Binder replacements against a Bypass of forespore C domain protein

A phenylalanine on a β-strand stands out at this binding site, set among hydrophobic, polar and charged neighbours. It belongs to the target, a Bypass of forespore C C-terminal domain-containing protein from Bacillales. The binder is a helical miniprotein of 80 residues. All structures here are computed, so every effect on binding is a prediction rather than a measurement.

Target sequence: MIRLSIWRQLKRRLRRSKRGQLALGCAAAVFCAGALAPLHAGTAAAASSPSVVQMLQEMDEPVTVIVNRIYICGEETKPIGQMKGAQAAALLKQHPDWTAFLDRERHKVIFAQHIEELSQLCTNELYMGIDRRGNLSLFDGLPREEKVMRTFFQLDVNFMESSLPEKQLEQLIGGIKISDMDEYNSVLSTFSDYAVNPKRKNVY

Starting binder: SDEEAARLADRGVEIARKYPGDLRRAAEEMARELERINFDPENMLGGARIHAKAVALGLDEEYAQRFFGEVQRLLRRAQQ

The two are predicted to dock like this:
Amino acid sequence: MIRLSIWRQLKRRLRRSKRGQLALGCAAAVFCAGALAPLHAGTAAAASSPSVVQMLQEMDEPVTVIVNRIYICGEETKPIGQMKGAQAAALLKQHPDWTAFLDRERHKVIFAQHIEELSQLCTNELYMGIDRRGNLSLFDGLPREEKVMRTFFQLDVNFMESSLPEKQLEQLIGGIKISDMDEYNSVLSTFSDYAVNPKRKNVY
Amino acid sequence: SDEEAARLADRGVEIARKYPGDLRRAAEEMARELERINFDPENMLGGARIHAKAVALGLDEEYAQRFFGEVQRLLRRAQQ
């Protein structure tokens, strides 16, 4: 009885999110279809903005560099110091897994180093589950609390309904506790078979 | 805080997807959200946390760099 309603609850939640997404998508689809040429022109205008690497290379004054180390759970800050913009650009290029947040007016840049590990200082109780957009996500606490920390990929709910045992779906809806990296990677590997592949959709 | 950064990152991703292809309009709405809570545009660590968490939530990294850069610019103008 309670088990029978869980699947209906998931479908109901995803239909609400899908309605909002469809409303936005319908408006965007109509606009995009009628505006493909202007969108290309708009994309060209947006592409006129230089990359962070290019912006750093063009800076005449020294830039203050800070590296923010971001774990799956937890983060720490490492100030590096001042260096030439070209040196900061070279540093960023050597780390393709880093992201950058540049403040040109203040001559500061923060590089985010993404570390695929759980920090030893992580005190959060981590769960994997389905978020309200239908994605497999990592949560701080149970998925029903909706404190999403990281989103991995969109789940193919129709394929899951036909292929995934009901007990595994119930675990995913309720949240799968993650205690270490082995469990983290195991859940990702298990549910990657049910991912909606955006690359295949875009190939259309 | 970390919880606030996660909430703002989720909101930023939501706003960015609300205005696909219209970065300026998305950045204006996000800047109003940050202005309402008196977010300090000089808080570089806070901004970087929001940016990094938005990427972790699935926002395209190249788009995120342009989006949050524009948000920061708009916030500074609003303080003048």
């Amino acid at each position: 009885m309670i088990r029978l309603s869980i699947w209906r609850q998931l479908k109901r939640r995803l239909r609400r999110s899908k309605r909002g997404q469809l409303a936005l998508g319908c408006a965007a689809a109509v606009f995009c279809a009628g505006a493909l040429a202007p969108l290309h022109a708009g994309t060209a205008a947006a592409a006129s903005s230089p990359s962070v690497v290019q912006m750093l290379q063009e800076m005449d004054e020294p830039v203050t560099v800070i590296v923010n180390r971001i774990y799956i759970c937890g983060e720490e800050t490492k100030p590096i110091g001042q260096m030439k913009g070209a040196q900061a650009a070279a540093l960023l290029k050597q780390h393709p897994d880093w992201t950058a947040f540049l403040d040109r007016e203040r001559h500061k840049v923060i590089f985010a180093q993404h570390i695929e590990e759980l920090s030893q200082l992580c005190t959060n109780e981590l769960y994997m589950g389905i978020d309200r957009r239908g994605n497999l996500s990592l949560f701080d606490g149970l998925p029903r609390e909706e404190k999403v920390m990281r989103t991995f990929f969109q789940l193919d709910v129709n394929f899951m309904e036909s292929s995934l045992p009901e007990k595994q779906l119930e675990q995913l809806i309720g949240g799968i506790k993650i205690s270490d990296m082995d469990e983290y990677n195991s859940v990702l590997s298990t549910f990657s078979d049910y991912a909606v592949n955006p690359k295949r959709k875009n190939v259309y | 805080s970390d919880e606030e950064a996660a909430r703002l990152a989720d909101r930023g991703v939501e706003i960015a997807r609300k205005y696909p292809g219209d970065l300026r309009r998305a950045a204006e709405e996000m800047a109003r959200e940050l202005e309402r809570i008196n977010f300090d545009p000089e808080n570089m660590l806070g901004g970087a946390r929001i940016h990094a968490k938005a990427v972790a939530l699935g926002l395209d990294e190249e788009y995120a760099q342009r989006f949050f850069g524009e948000v920061q610019r708009l916030l500074r103008r609003a303080q003048q």

At the start, binder helix 3 lies against target Phe101 and Ile110, helix 4 reaches Asp103 and Glu105, and helix 1 sits near Arg132 and Arg133. Each round makes one replacement in the parent, meaning the best design so far, and is judged against it.

1. Q: How does F68R, in binder helix 4, fare? A: It underperforms the parent by a wide margin in silico. Binder Phe68 grazes target Phe101, whereas the Arg68 variant cannot be placed reliably on the target. A charge may be poorly tolerated in this hydrophobic spot, either at the interface or within the binder's own fold.

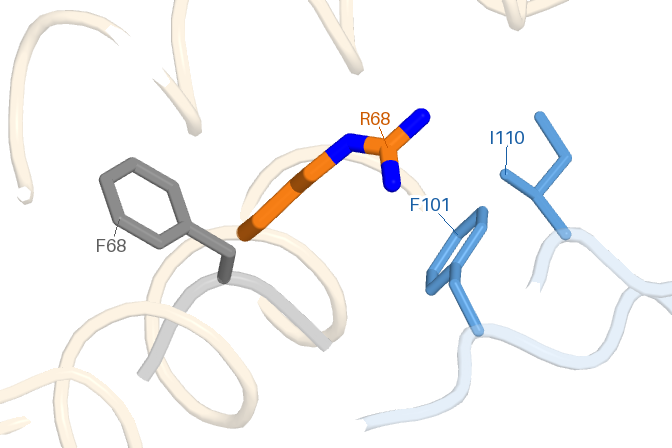
F68R is shown near target Phe101 and Ile110, with the old side chain gray, the new one orange and target residues blue. Throughout, dashed lines are the polar contacts of just the one model drawn; the discussion ignores those that don't recur across predictions.

2. Q: What follows from K18F in helix 1? A: The variant is about level with the parent in silico and is not kept. Neither lysine nor phenylalanine here holds a steady contact with the target. The binder shifts and its Asp10 loses a salt bridge to target Arg133, at no evident cost.

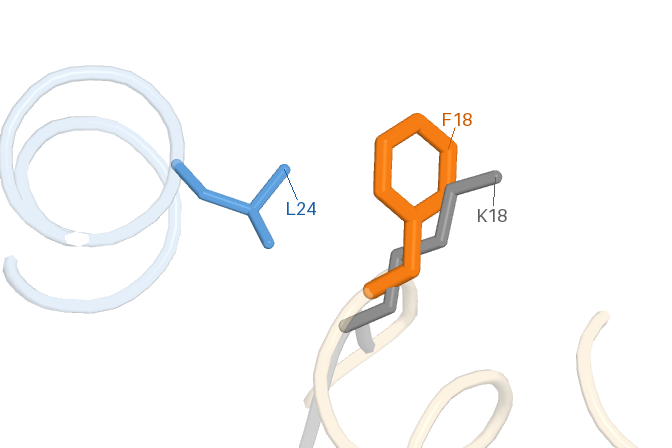
K18F is shown with target Leu24.

3. Q: What does the charge reversal R76D do in helix 4? A: It underperforms in silico. Binder Arg76 forms salt bridges with target Asp103 and Glu105 while resting against the like-charged Arg106. With aspartate, no dependable binding arrangement emerges, plausibly because an acid now faces acids.

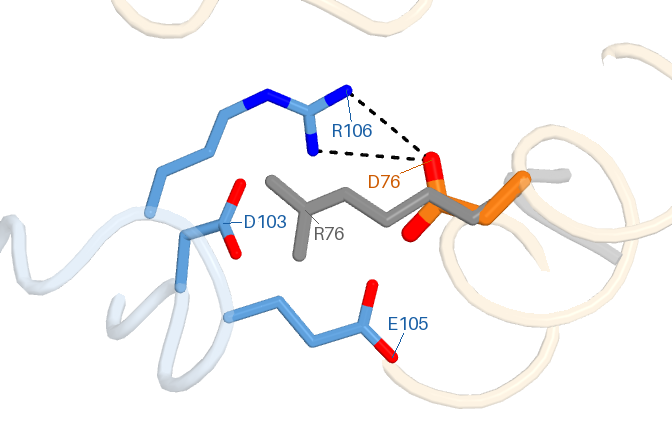
R76D is shown with target Asp103, Glu105 and Arg106.

4. Q: How does R76Y compare at the same position? A: In silico, it also underperforms the parent. Tyrosine cannot reproduce arginine's salt bridges to target Asp103 and Glu105, and the binder's placement is again uncertain. A bulky ring may fit this charged patch poorly, though there are no reliable new contacts to confirm that.

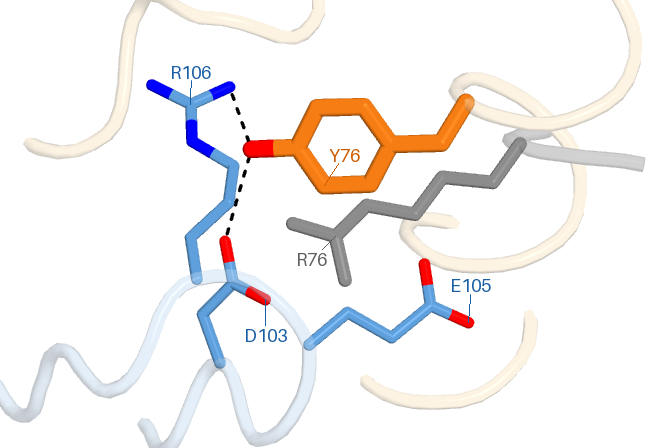
R76Y appears beside target Asp103, Glu105 and Arg106.

5. Q: What is the effect of D10R in helix 1? A: It outperforms the parent in silico and is carried forward. Binder Asp10 pairs with target Arg132 and Arg133. In a shifted pose, Arg10 instead lies against target Lys147 and Val148 and hydrogen bonds to the Val148 backbone. Binder Arg17 also gains contact with target Arg133, and binder Leu57 with target Met149. The longer reach and added packing seem to outweigh the lost salt bridges.

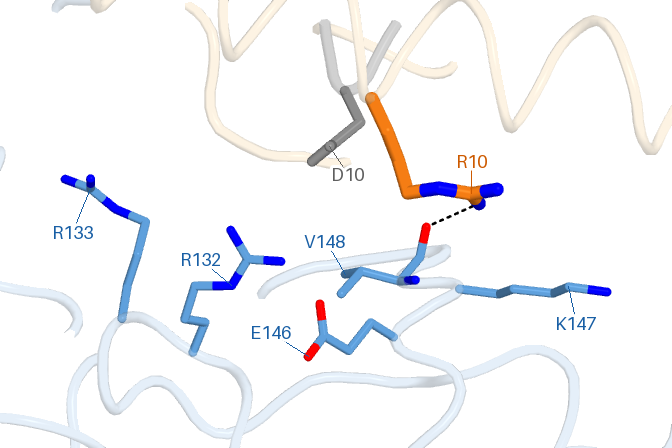
D10R is shown among target Arg132, Arg133, Glu146, Lys147 and Val148.

6. Q: How does the design respond to M44S in helix 3? A: The variant outperforms in silico and becomes the parent. Binder Met44 lies against target Phe101, Asp103, Lys108 and Ile110, and Ser44 trades that packing for a hydrogen bond to Asp103. Binder Glu42 is also no longer close to that like-charged aspartate, while binder Leu45 loses contact with target Asn68. A small hydroxyl group may suit this polar edge, and reduced repulsion may help too.

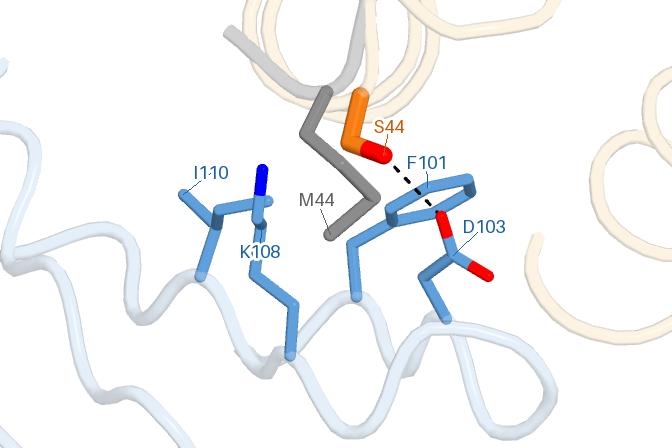
M44S is shown with target Phe101, Asp103, Lys108 and Ile110.

7. Q: Where does E61R, in helix 4, rank? A: It roughly matches the parent in silico, so Glu61 stays. The glutamate rests on target Thr99, whereas arginine hydrogen bonds to the backbone of target Asp97 and Trp98, and binder Val55 takes up contact with Thr99. The two arrangements appear to be a fair exchange.

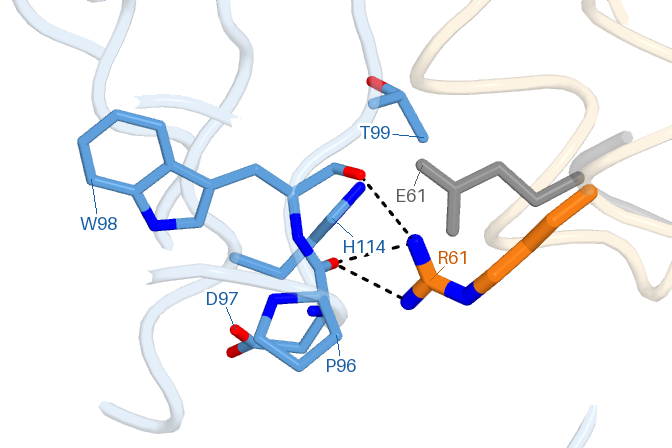
E61R is shown near target Asp97, Trp98 and Thr99, with the old binder laid onto the new pose.

8. Q: What happens with R76A in helix 4? A: Performance in silico is about unchanged, and the parent stands. Alanine gives up the salt bridges to target Asp103 and Glu105 and only brushes Glu105 as the pose shifts. Those bridges therefore look dispensable in this parent. Aspartate and tyrosine may suffer more from what they introduce than from what they remove, although rounds 3 and 4 use an earlier parent.

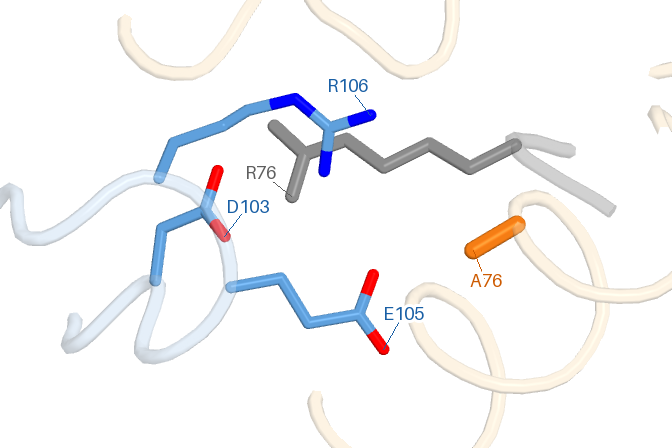
R76A is drawn with target Asp103, Glu105 and Arg106.

9. Q: How does L45P in helix 3 turn out? A: It underperforms the parent in silico. Binder Leu45 sits against target Thr77, while proline makes only a glancing contact with target Asn68. Binder Phe68 gains packing with target Phe101 and binder Gln72 a hydrogen bond to target Asp103, but these do not compensate. Proline has less reach and no backbone amide hydrogen, so lost packing or a disturbed helix could be responsible.

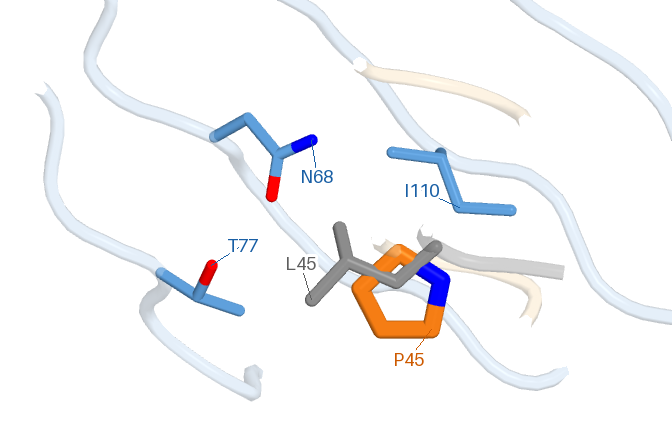
L45P is shown with target Asn68, Thr77 and Ile110.

10. Q: What comes of S44E in helix 3? A: This replacement underperforms heavily in silico. Serine's hydrogen bond to target Asp103 gives way to a carboxylate pressed against that same acid. Glu44 does form a salt bridge with target Lys108, but repulsion from Asp103 probably dominates.

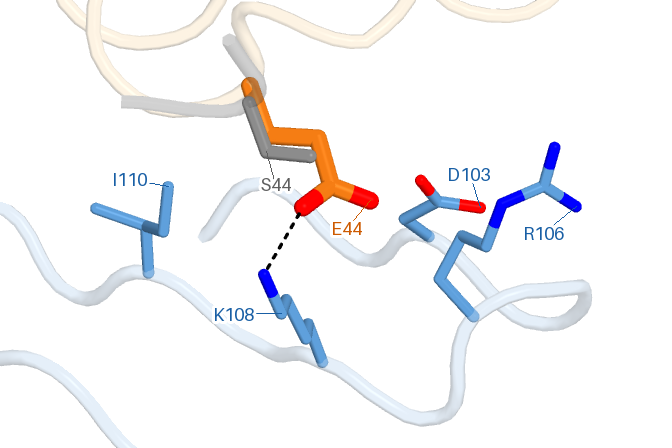
S44E appears with target Asp103, Arg106, Lys108 and Ile110.

11. Q: How does A6E in helix 1 compare with the parent? A: It outperforms by a wide margin in silico and is carried forward. Binder Ala6 has no steady target contact. Glu6 lies along target Val148, Met149 and Arg150 and hydrogen bonds to both the backbone and side chain of Thr151. As the pose shifts, binder Asp2 leaves the like-charged target Glu75, bonds to the Gly74 backbone and meets Met149. Binder Glu3 gains contact with target Lys147, while binder Arg10 loses its own Lys147 contact and its bond to the Val148 backbone. Glutamate likely anchors helix 1 by combining reach with hydrogen bond acceptors.

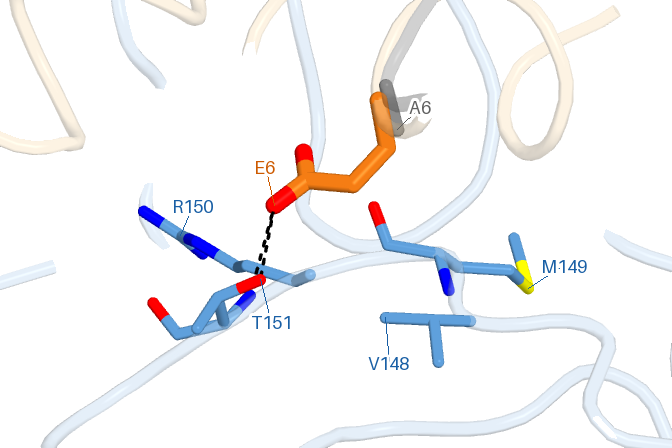
A6E is shown with target Val148, Met149, Arg150 and Thr151, with the old binder laid onto the new pose.

12. Q: What does R17A do in helix 1? A: It ties approximately with the parent in silico and is not adopted. Binder Arg17 only skims target Asn202 in this parent, and alanine has no lasting contact. The hydrogen bond from binder Ser44 to target Asp103 also disappears, which suggests that it is not essential here.

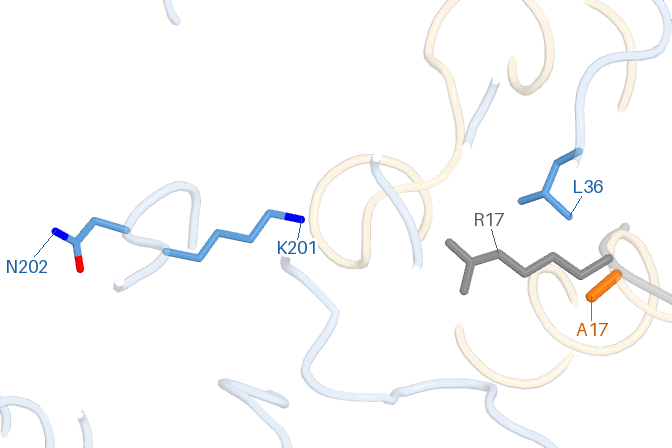
R17A is shown with target Leu36, Lys201 and Asn202.

13. Q: What is the result of E61D in helix 4? A: The variant underperforms in silico. Binder Glu61 rests on target Thr99, which the shorter aspartate scarcely reaches. Binder Gln65 loses contact with target Phe101, and binder Ser44 its bond to target Asp103. Since arginine is tolerated at position 61 in round 7, length seems to matter more than charge.

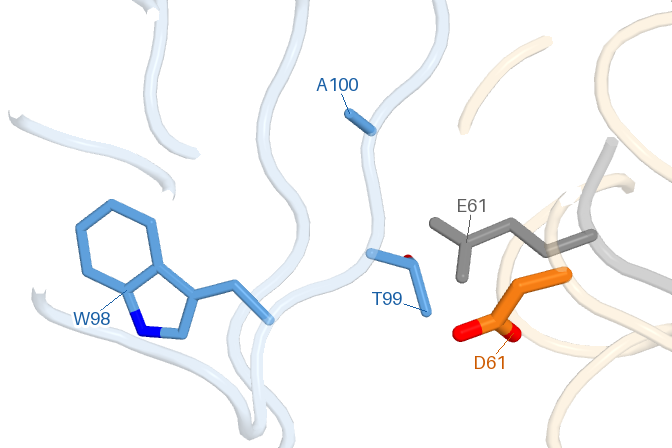
E61D is drawn beside target Trp98, Thr99 and Ala100.

14. Q: How does F68L in helix 4 fare? A: It is on a par with the parent in silico, and Phe68 remains. Both side chains nestle against target Phe101. Taken with the arginine result in round 1, this suggests that the position needs hydrophobic character but can do without an aromatic ring.

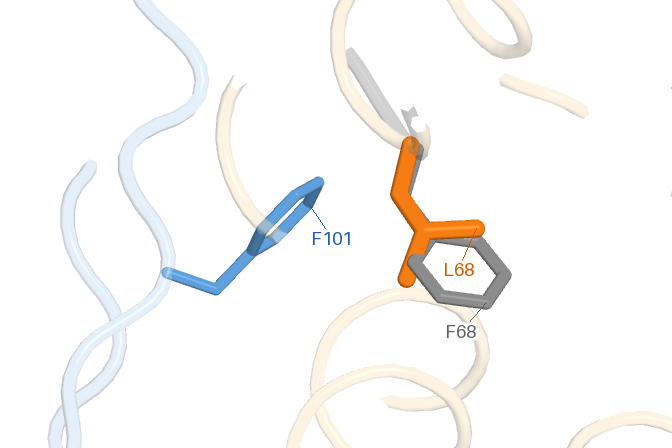
F68L is shown with target Phe101.

15. Q: What follows from R66K in helix 4? A: Little changes in silico, and the parent is retained. Binder Arg66 lies against target Ser49, which lysine only grazes. Elsewhere, binder Glu14 gains contact with target Tyr204, and binder Arg17 bonds to that tyrosine's backbone. These loop contacts may be minor, or the changes may cancel.

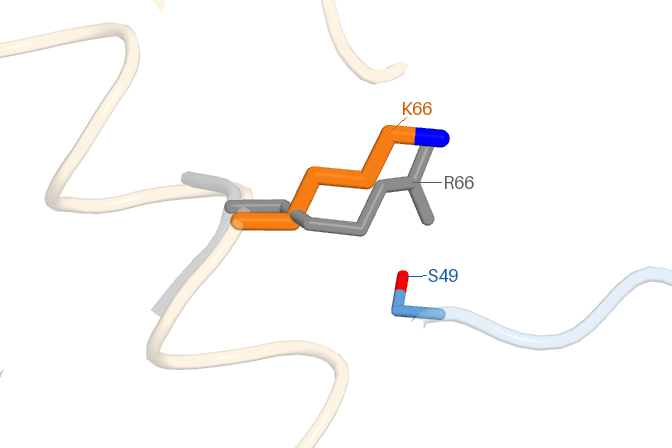
R66K appears with target Ser49.

16. Q: Where does R10H, in helix 1, rank? A: It keeps pace with the parent in silico without displacing it. Binder Arg10 now forms a salt bridge with target Asp131, hydrogen bonds to Ser137 and Thr151, and lies against Val148 and Thr151. Histidine keeps both kinds of contact with Thr151 and leans on target Arg133. The shared Thr151 interaction may count for more than the salt bridge.

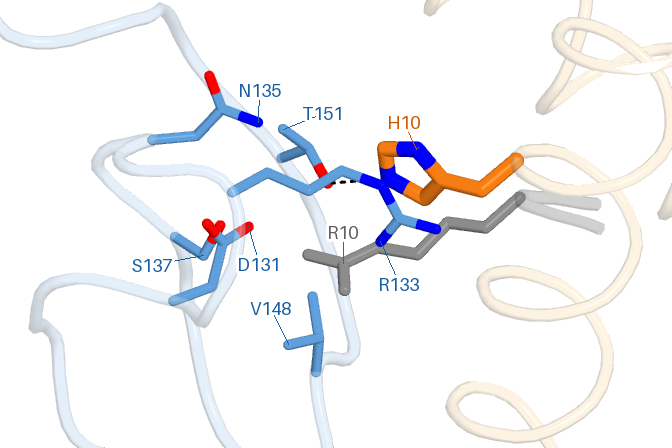
R10H is shown among target Asp131, Arg133, Ser137, Val148 and Thr151.

17. Q: What is the effect of E14I in helix 1? A: The variant performs much like the parent in silico and is not kept. Binder Glu14 lies against target Arg133 and forms a salt bridge with it, whereas isoleucine finds no steady partner. Binder Arg10 also loses contact with target Val148. The bridge seems to add little, as is common for ion pairs exposed to water.

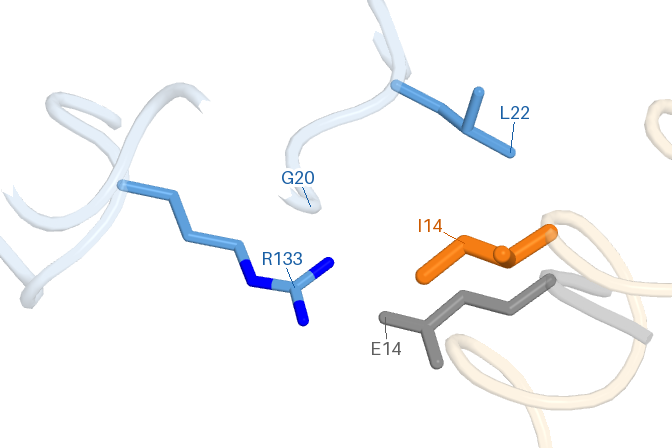
E14I is shown with target Gly20, Leu22 and Arg133.

18. Q: How does E42W, in the loop before helix 3, turn out? A: In silico, it underperforms the parent severely. Binder Glu42 forms a salt bridge with target Arg106, while tryptophan lies against that arginine without balancing its charge. Binder Glu61 gains contact with target Ser49, but helix 1 suffers: binder Asp2 loses its bond to the target Gly74 backbone, and binder Glu6 loses its contact with target Arg150 and its bond to the Thr151 backbone. The bulky ring may unsettle distant parts of the interface as well as removing an ion pair.

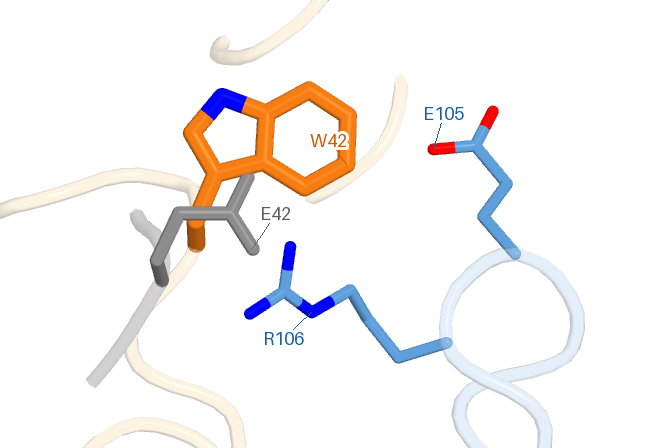
E42W is drawn with target Glu105 and Arg106.

The best design overall is the round 11 variant, which carries A6E, D10R and M44S. It far outperforms the start in silico, and its interface is predicted with confidence.

Final binder: SDEEAERLARRGVEIARKYPGDLRRAAEEMARELERINFDPENSLGGARIHAKAVALGLDEEYAQRFFGEVQRLLRRAQQ

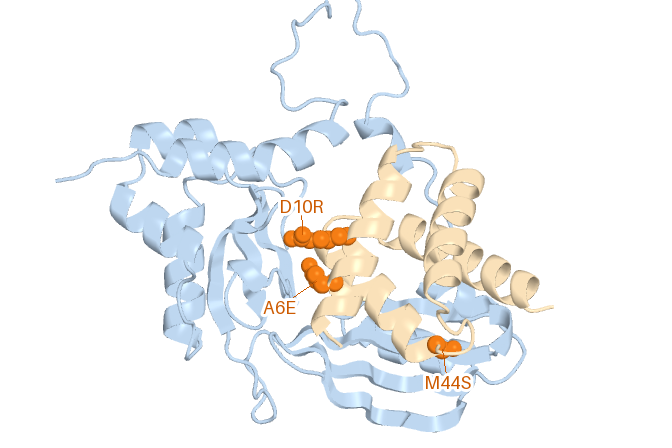
The whole final complex is shown with the target pale blue, the binder pale orange and the side chains that differ from the start as orange spheres.

The predictions favor a binder that engages both the target segment from Val148 to Thr151 and the strand surface around Phe101. For the first, they favor glutamate at binder position 6 and arginine or histidine over aspartate at position 10, with both positions hydrogen bonding to target Thr151. For the second, binder Leu45, Ala48, His51, Gln65, Phe68 and Gln72 together cover target Thr77, Phe101 and Ile110, though only positions 45 and 68 are tested. Leucine is preferred to proline at 45, and phenylalanine or leucine serves at 68, where arginine fares poorly.

Around that surface, the predictions favor a small, neutral serine at binder position 44 beside target Asp103, glutamate at 42 facing target Arg106, and a long side chain at 61 near target Thr99. Binder positions 14, 17, 18 and 66 tolerate the replacements tried, and 76 accepts arginine or alanine. For predicted binding, the other things to avoid are an acid at 44 or 76 next to target Asp103, a bulky aromatic residue at 42 or 76, and a shortened side chain at 61.